A phenylalanine on one helix of the target, a bacterial DNA-binding transcriptional regulator of the ArsR family, sits in a cradle of hydrophobic side chains from the binder, a 123-residue nanobody.

Target sequence: MEKLDAIAALSALAQDTRLDIFRLLVEAGPDGLPAGRIGERLGLPLTTLSFHLNQLKQANLVSFRRESRSLIYSASYPTMKALMGYLSENCCEGDPAACGIGACDPALVPPGIDDETSSRPRVR

Starting nanobody: QVQLVETGGGLVQPGGSLRLSCTASGFTSTNAYMNWVRQAPGKGLEWLSGIERKDGKTYYVDSVKGRFTISRDNAKNTLYLQMNSLQPDDTAVYFCARDDKDEYGDYNLEWYWGQGTQVTVSS

Predicted structure:
């Protein structure tokens, strides 16, 4: 991912409604959601939703496919991974553990075998 | 070929009013949403208001509710934005935009845009 692509993605996400849409689509997974369902979940009129989906699509954060009579929107997981990778590239002189940055999957960062009350999980 | 042309921008003092107009031509579909969107200096696009062309149902972002009124005249293919109580942070280029519905009633992502009209609110 190039710097200008990262700026475009961050600029698109730096808006209240677009951040909510993107997080909802990330939660929905690769199957995605139709626009009507997104609007219902977020309490958004379809005109407002269409504008924000268009802005997210222009930044490559969202894609869509047609299934029969519906457009189904989904988050671009490759773009999300590339953005997270760009932001964390060469973190702490190439040692992510030194600054507590590790895998994005919490299941890969166990809290410690004897410490359910620990305030900090450990990054491997 | 399709076209949207905005007029009515200008310089106004804080607390003042302006009425923007947008004339559409070349569109064959009547089933669309018409929108006003603005871009302040150094900022991204901000959606402000929309109106369904057929049934006239209106929508507003919270920051302009009560101050801005969207309307249309379908016989003249014209969209309006009445802006009251203008403040310096309303200074922006204001764009008219059109989002057509597809054959299944979904809004496609092929937005049509005008060139914009400058509104400047200066004390």
């Amino acid at each position: 991912m190039e710097k200008l692509d990262a700026i475009a993605a961050l600029s698109a996400l730096a808006q209240d409604t677009r951040l909510d849409i993107f997080r909802l689509l990330v939660e929905a997974g690769p199957d995605g959601l139709p626009a009507g369902r997104i609007g219902e979940r977020l309490g958004l009129p379809l005109t407002t939703l269409s504008f924000h989906l268009n802005q997210l699509k222009q930044a490559n954060l969202v894609s869509f496919r047609r299934e029969s009579r519906s457009l189904i929107y989904s988050a671009s997981y490759p773009t999300m991974k590339a953005l997270m990778g760009y932001l964390s590239e060469n973190c702490c002189e190439g040692d992510p553990a030194a600054c507590g940055i590790g895998a994005c999957d919490p299941a890969l960062v166990p809290p410690g075998i004897d410490d359910e009350t620990s305030s900090r999980p450990r990054v491997r | 070929q399709v076209q949207l042309v905005e007029t009515g921008g200008g310089l106004v003092q804080p607390g003042g009013s302006l009425r923007l107009s947008c004339t559409a031509s070349g569109f064959t579909s009547t089933n669309a949403y018409m929108n006003w969107v603005r871009q302040a200096p150094g900022k991204g696009l901000e959606w402000l208001s929309g109106i369904e062309r057929k049934d006239g149902k209106t929508y507003y972002v919270d920051s302009v509710k009560g101050r801005f009124t969207i309307s249309r005249d379908n016989a003249k293919n014209t969209l309006y934005l009445q802006m009251n109580s203008l403040q310096p942070d309303d200074t922006a280029v204001y764009f008219c935009a059109r989002d057509d519905k597809d054959e299944y009633g979904d809004y496609n992502l092929e937005w049509y845009w005008g060139q914009g009209t400058q509104v400047t609110v200066s004390s």

Every structure here is predicted, and every change in binding is computed, not measured. Numbering runs sequentially along each chain, not by an antibody scheme.

That phenylalanine, Phe51, meets the binder's framework residues Val37, Leu45, Trp47 and Trp113, along with Trp111 of the CDR3 loop. CDR1 touches target Thr47, CDR2 touches target Pro45, and CDR3 stretches from target Ser50 to the strands bearing Arg66 and Leu71. Each variant is made from, and compared with, the best design so far, called the template.

Does changing asparagine 108 to threonine and tryptophan 111 to glutamine, both in CDR3, make a better binder?

Prediction: No, a far poorer one. Binder Asn108 only grazes target Ser50, but Trp111 hydrogen-bonds to it and lies against target Phe51 and Asn54. The variant cannot be placed reliably on the target. Losing the large ring is the likelier cause, though the mutations are not tested separately.

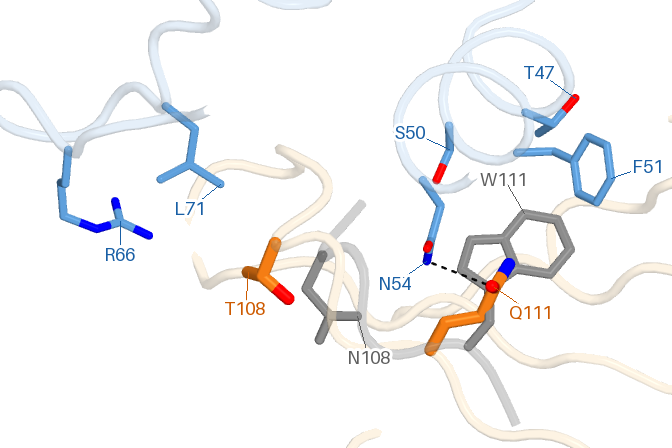
Tryptophan 111 to glutamine and asparagine 108 to threonine near target Ser50 and Phe51, with old side chains gray, new ones orange and target residues blue. Here and below, any dashes link polar atoms that lie close in one sampled model; a bond that most other predictions lack is treated as absent in the text.

Should you prioritize aspartate 99 to leucine, in CDR3?

Prediction: Yes, computed binding rises, and this variant becomes the template. Binder Asp99 hydrogen-bonds to target Ser50, whereas leucine merely brushes Thr47 and Ser50. Elsewhere, binder Asn35 gains a hydrogen bond to target Thr47, and Tyr107 and Leu109 reach target Leu71, although Leu109 gives up other contacts. Avoiding a partly buried charge may be worth more than the lost bond.

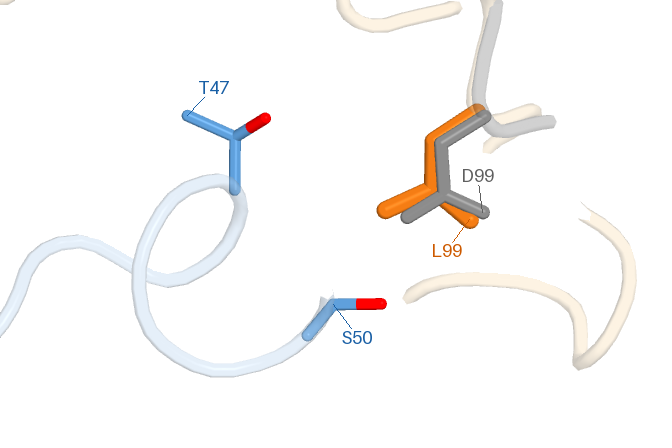
Aspartate 99 to leucine, beside target Thr47 and Ser50.

True or false: tyrosine 33 to valine, in CDR1, weakens the binder?

Prediction: True, modelled binding is weaker. The tyrosine covers target Leu46 and Thr47, while valine reaches only Thr47, and binder Asn35 loses its hydrogen bond. A short, branched side chain probably cannot span this end of the helix.

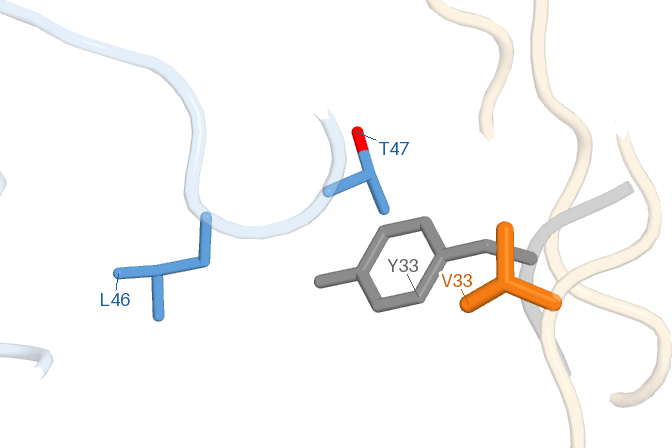
Tyrosine 33 to valine, beside target Leu46 and Thr47.

Is the binder better with tyrosine 59 to alanine in CDR2, plus leucine 99 to arginine and leucine 109 to lysine in CDR3?

Prediction: No, it is expected to be much poorer. In the template, Tyr59 rests on target Pro45, Leu99 lies near target Thr47, and Leu109 meets target Phe64 and Leu71. No dependable pose emerges for the variant. Removing a ring and bringing positive charges to largely uncharged surfaces could both contribute.

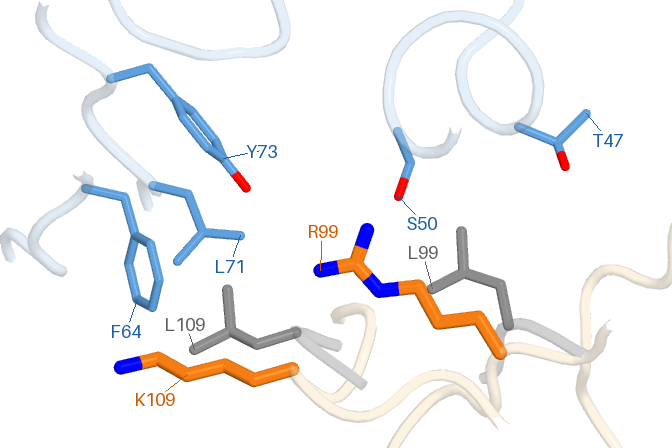
Leucine 109 to lysine and leucine 99 to arginine, overlaid on the template's pose near target Thr47, Ser50, Phe64 and Leu71.

Do lysine 101 to tyrosine and tyrosine 104 to glutamine, together in CDR3, deserve priority?

Prediction: Yes, predicted binding improves, and both pass into the template. Binder Lys101 has no steady partner, but tyrosine settles against target Leu46. Gln104 keeps only a trace of the old ring's contact with target Arg69. The pose shifts, bringing binder Leu99 onto target Thr47 and Ser50. Covering the hydrophobic Leu46 plausibly helps, but neither mutation can take sole credit.

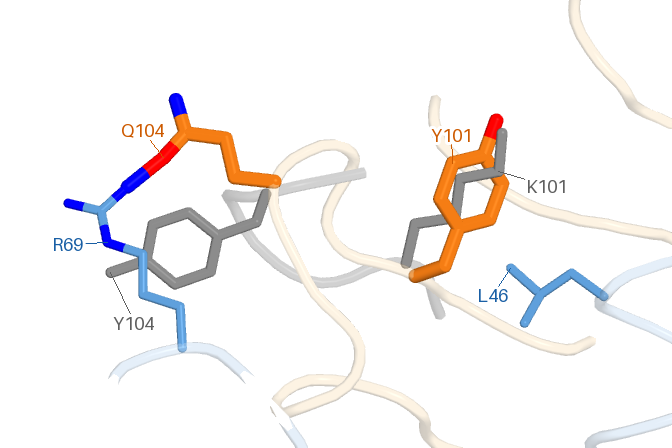
Tyrosine 104 to glutamine and lysine 101 to tyrosine, with target Leu46 and Arg69.

True or false: glutamine 104 to aspartate with tryptophan 111 to glutamate makes a weaker binder?

Prediction: True, computed binding drops sharply. Binder Gln104 has little contact to lose, whereas Trp111 holds target Ser50 and Phe51. The variant finds no convincing pose, perhaps because a carboxylate is a poor substitute for a ring beside phenylalanine.

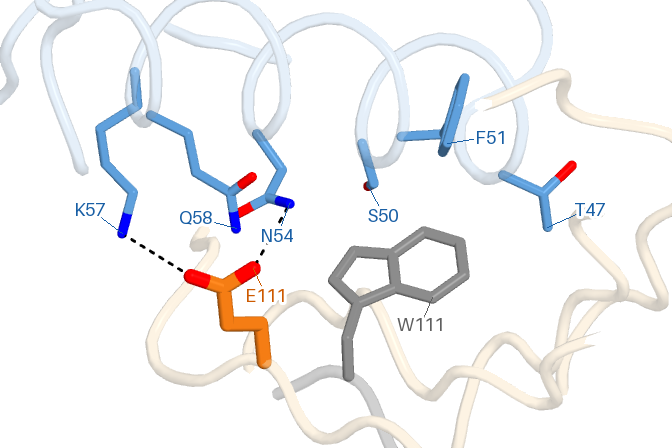
Tryptophan 111 to glutamate, near target Ser50, Phe51 and Asn54.

Does aspartate 106 to glutamate, in CDR3, improve on the template?

Prediction: No, the two are modelled as on par, so the template stays. Aspartate touches target Ala35, while the longer glutamate skims target Arg66 and Arg69 without forming a salt bridge. One modest contact seems to replace another.

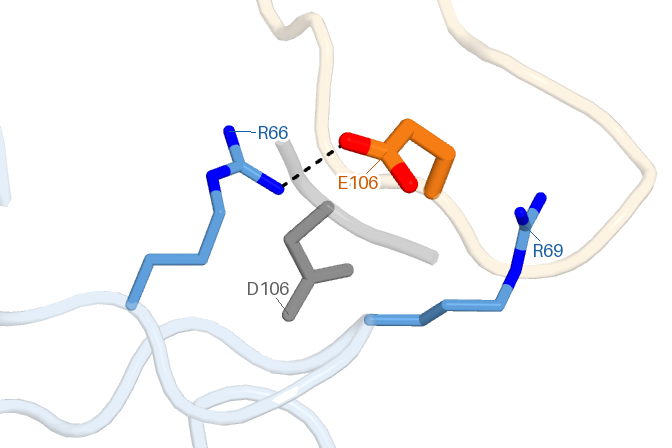
Aspartate 106 to glutamate near target Arg66 and Arg69, with the template overlaid on the variant's pose.

Should you prioritize asparagine 35 to arginine, in CDR1, combined with aspartate 106 to tryptophan?

Prediction: No, expected binding falls steeply. The template's Asn35 hydrogen-bonds to target Thr47, and its Asp106 touches target Ala35. Both replacements are much bulkier and may not fit, but without a trustworthy pose the cause remains uncertain.

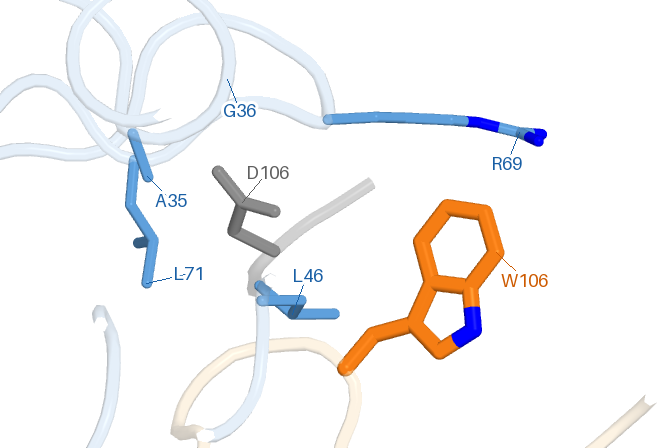
Aspartate 106 to tryptophan, overlaid on the template's pose near target Ala35, Gly36 and Leu71.

True or false: leucine 109 to asparagine weakens the binder?

Prediction: False, predicted binding hardly moves, and the template is kept. Here the leucine only brushes target Leu46, Ser50 and Leu71. In a shifted pose, asparagine hydrogen-bonds to target Ser50 and Tyr73, and binder Asp106 pairs with target Arg69. The new polar bonds may only repay the cost of taking those groups out of water.

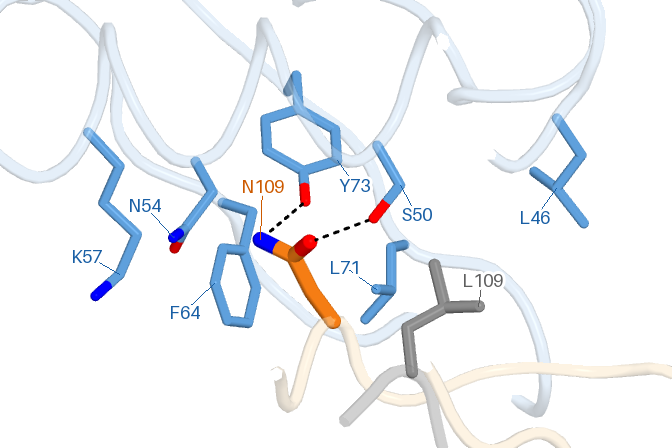
Leucine 109 to asparagine, among target Leu46, Ser50, Leu71 and Tyr73.

Is a variant with tyrosine 33 to asparagine, leucine 99 to histidine and glutamine 104 to tyrosine the better binder?

Prediction: No, it is computed to be far poorer. Binder Asn33 loses target Leu46 and scarcely reaches Thr47. His99 leaves target Thr47 and hydrogen-bonds to Ser50, while Tyr104 leans on target Arg69 and the pose moves. New polar contacts apparently fail to make up for the lost packing around target Leu46 and Thr47.

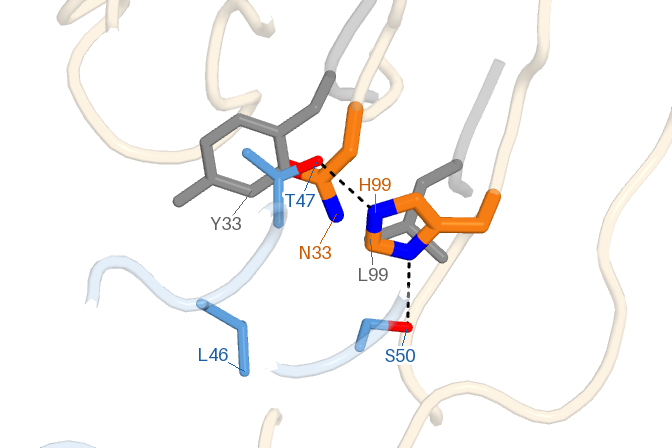
Leucine 99 to histidine and tyrosine 33 to asparagine, with target Leu46, Thr47 and Ser50.

Does the combination of tyrosine 33 to histidine, tyrosine 59 to phenylalanine and tryptophan 111 to valine merit priority?

Prediction: No, modelled binding falls a long way. Binder Phe59 still covers target Pro45, but His33 lets go of target Leu46, and Val111 meets target Asn54 instead of Ser50 and Phe51. The pose shifts and binder Asn35 loses its hydrogen bond. The smaller side chains at 33 and 111 are the main suspects.

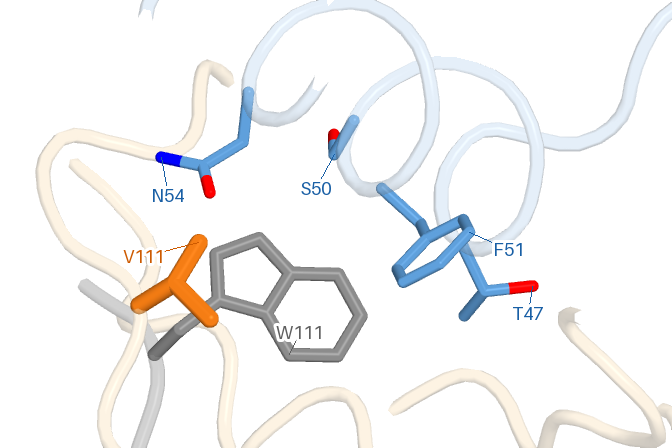
Tryptophan 111 to valine, near target Ser50, Phe51 and Asn54.

True or false: arginine 53 to valine in CDR2, with glycine 105 to aspartate and aspartate 106 to glutamate in CDR3, weakens the binder?

Prediction: False, predicted binding strengthens, and all three join the template. Binder position 53 has no steady contact before or after. Asp105 forms a salt bridge with target Arg66, where glycine had no partner. Glu106 trades target Ala35 for packing against Ser70 and hydrogen bonds to the backbone of Arg69 and Leu71. Since glutamate alone was neutral earlier, the gain probably needs at least one of its companions.

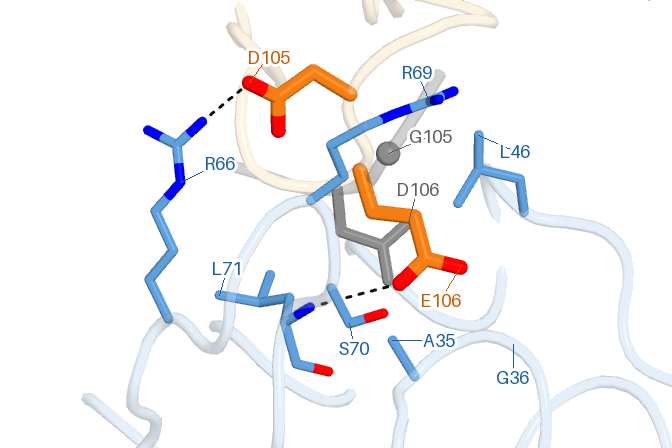
Aspartate 106 to glutamate and glycine 105 to aspartate, with target Arg66, Arg69, Ser70 and Leu71.

Does aspartate 105 to serine make a better binder?

Prediction: No, computed binding is about level, and Asp105 stays. Serine gives up the salt bridge to target Arg66 and touches Arg69, while binder Glu106 gains a hydrogen bond to the backbone of target Gly36. The salt bridge therefore looks replaceable.

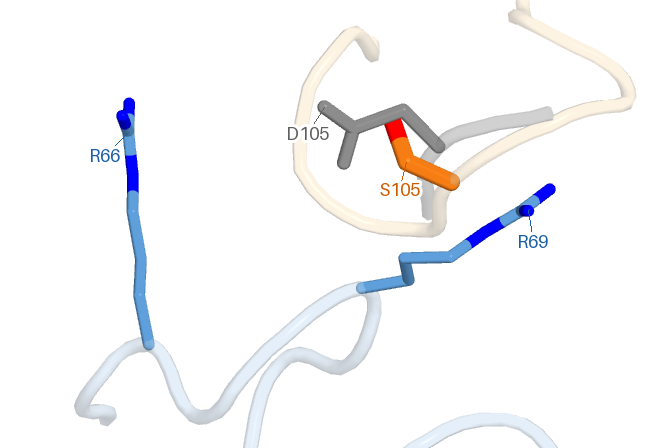
Aspartate 105 to serine, beside target Arg66 and Arg69.

Should you prioritize tyrosine 33 to leucine, glutamate 106 to asparagine and tryptophan 111 to asparagine together?

Prediction: No, expected binding is much lower. In the template, Tyr33 covers target Leu46 and Thr47, Glu106 holds the target backbone at Arg69 and Leu71, and Trp111 engages target Ser50 and Phe51. Disturbing all three patches at once may explain why no reliable pose appears.

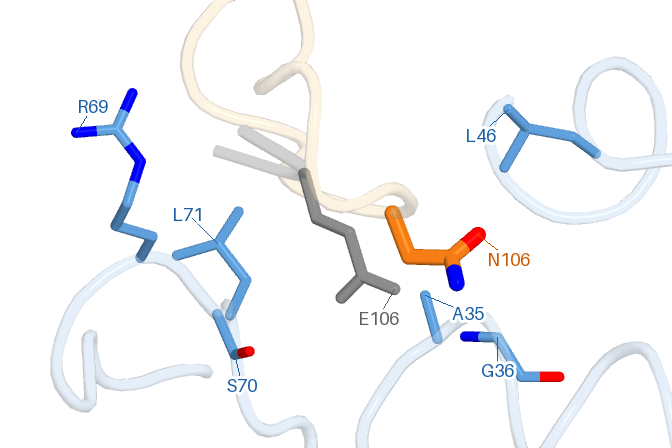
Glutamate 106 to asparagine, near target Arg69, Ser70 and Leu71.

True or false: asparagine 35 to glutamine makes a weaker binder?

Prediction: True, and the modelled loss is large. Glutamine keeps the hydrogen bond to target Thr47 but no longer packs against it, and binder Trp111 loses its bond to target Ser50. These small changes only partly explain the result. The position may be too tight for an extra methylene group, even with the same amide at the tip.

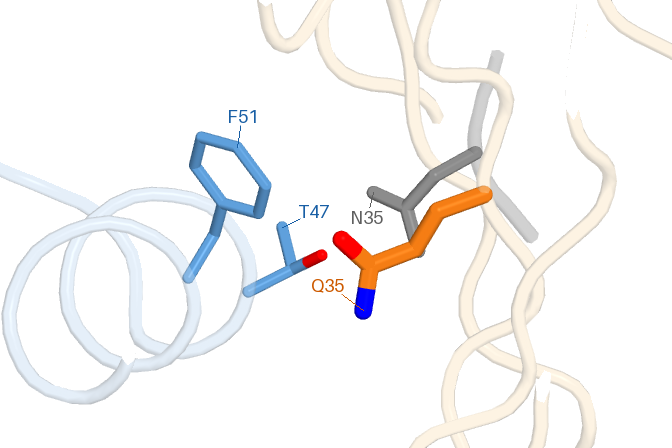
Asparagine 35 to glutamine, with target Thr47 and Phe51.

Is the binder better with tyrosine 33 to proline, leucine 99 to valine and aspartate 105 to glutamine?

Prediction: No, it is predicted to be far poorer. Binder Pro33 and Val99 make only glancing contacts where their predecessors pressed on target Leu46 and Thr47, and Gln105 loses the salt bridge to target Arg66. Binder Asn35 and Trp111 also lose their hydrogen bonds. The fit against the helix seems to loosen, despite new bonds from binder Glu52 to its backbone.

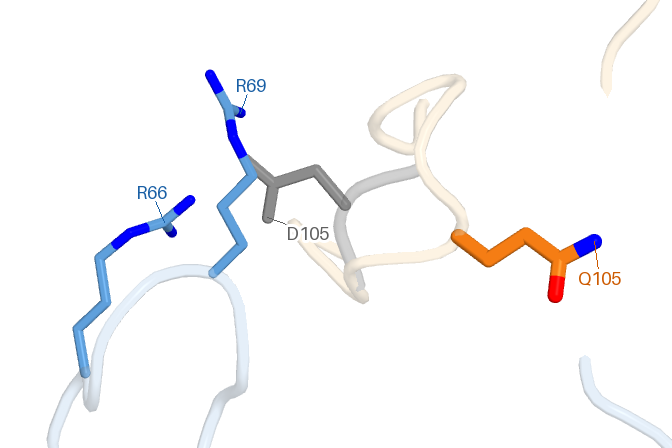
Aspartate 105 to glutamine, near target Arg66 and Arg69.

Is tyrosine 59 to tryptophan, paired with aspartate 105 to glutamine, worth prioritizing?

Prediction: No, computed binding declines. Either ring at 59 rests on target Pro45. Binder Gln105 swaps the salt bridge for contact with target Arg69, and the backbone of binder Gln104 loses its bond to that arginine. Serine was tolerated at 105, so the missing charge alone is an unlikely explanation, and the contacts do not reveal which mutation is responsible.

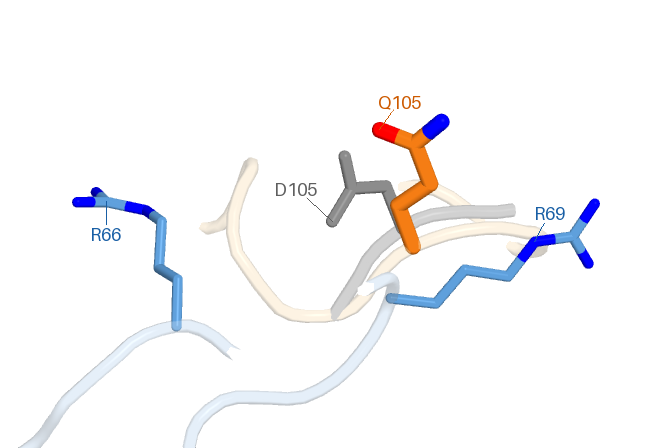
Aspartate 105 to glutamine, with target Arg66 and Arg69.

True or false: tyrosine 33 to tryptophan weakens the binder?

Prediction: False, modelled binding barely shifts, and tyrosine stays. Tryptophan keeps target Thr47 and reaches Pro45 in place of Leu46. Set beside the valine result, this suggests that the position wants a broad aromatic face, which either ring supplies.

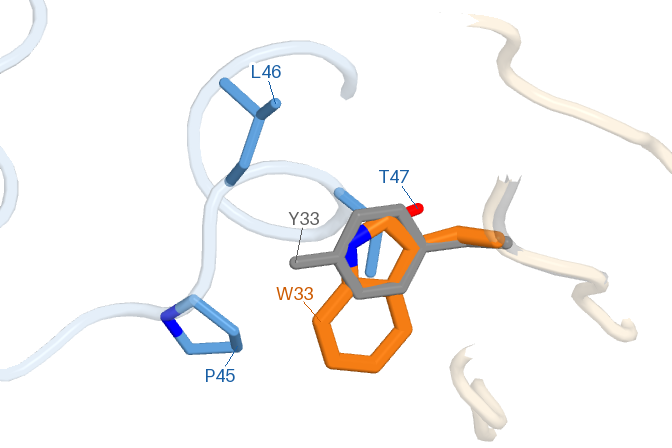
Tyrosine 33 to tryptophan, beside target Pro45, Leu46 and Thr47.

The best design overall is predicted to bind far better than the start, with a confidently modelled interface. It carries arginine 53 to valine, aspartate 99 to leucine, lysine 101 to tyrosine, tyrosine 104 to glutamine, glycine 105 to aspartate and aspartate 106 to glutamate.

Final nanobody: QVQLVETGGGLVQPGGSLRLSCTASGFTSTNAYMNWVRQAPGKGLEWLSGIEVKDGKTYYVDSVKGRFTISRDNAKNTLYLQMNSLQPDDTAVYFCARLDYDEQDEYNLEWYWGQGTQVTVSS

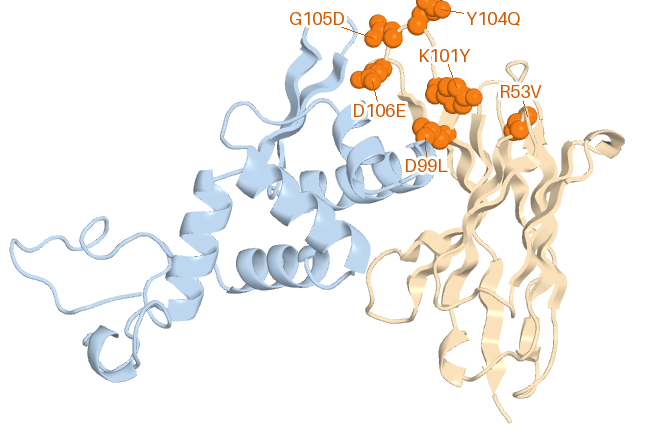
The whole final complex, with the target pale blue, the binder pale orange and side chains that differ from the start as orange spheres.

The predictions favor a binder that fits closely along the target helix from Leu46 to Phe51. Binder Val37, Leu45, Trp47 and Trp113, never varied here, surround target Phe51 together with Trp111, which also hydrogen-bonds to target Ser50. Every variant lacking Trp111 fares far worse, though each carries other mutations too. Around target Leu46 and Thr47, the favored binder has a large aromatic at 33, asparagine at 35 and leucine at 99, plus tyrosine at 101, which arrives together with glutamine at 104.

Toward the target's strands, the favored design uses Glu106 to hydrogen-bond with the backbone, while 105 accepts aspartate or serine. Position 109 tolerates asparagine as well as leucine. The predictions argue against shrinking 33, lengthening 35, placing a charge at 99, replacing Trp111, or giving up packing on the helix for extra polar bonds elsewhere.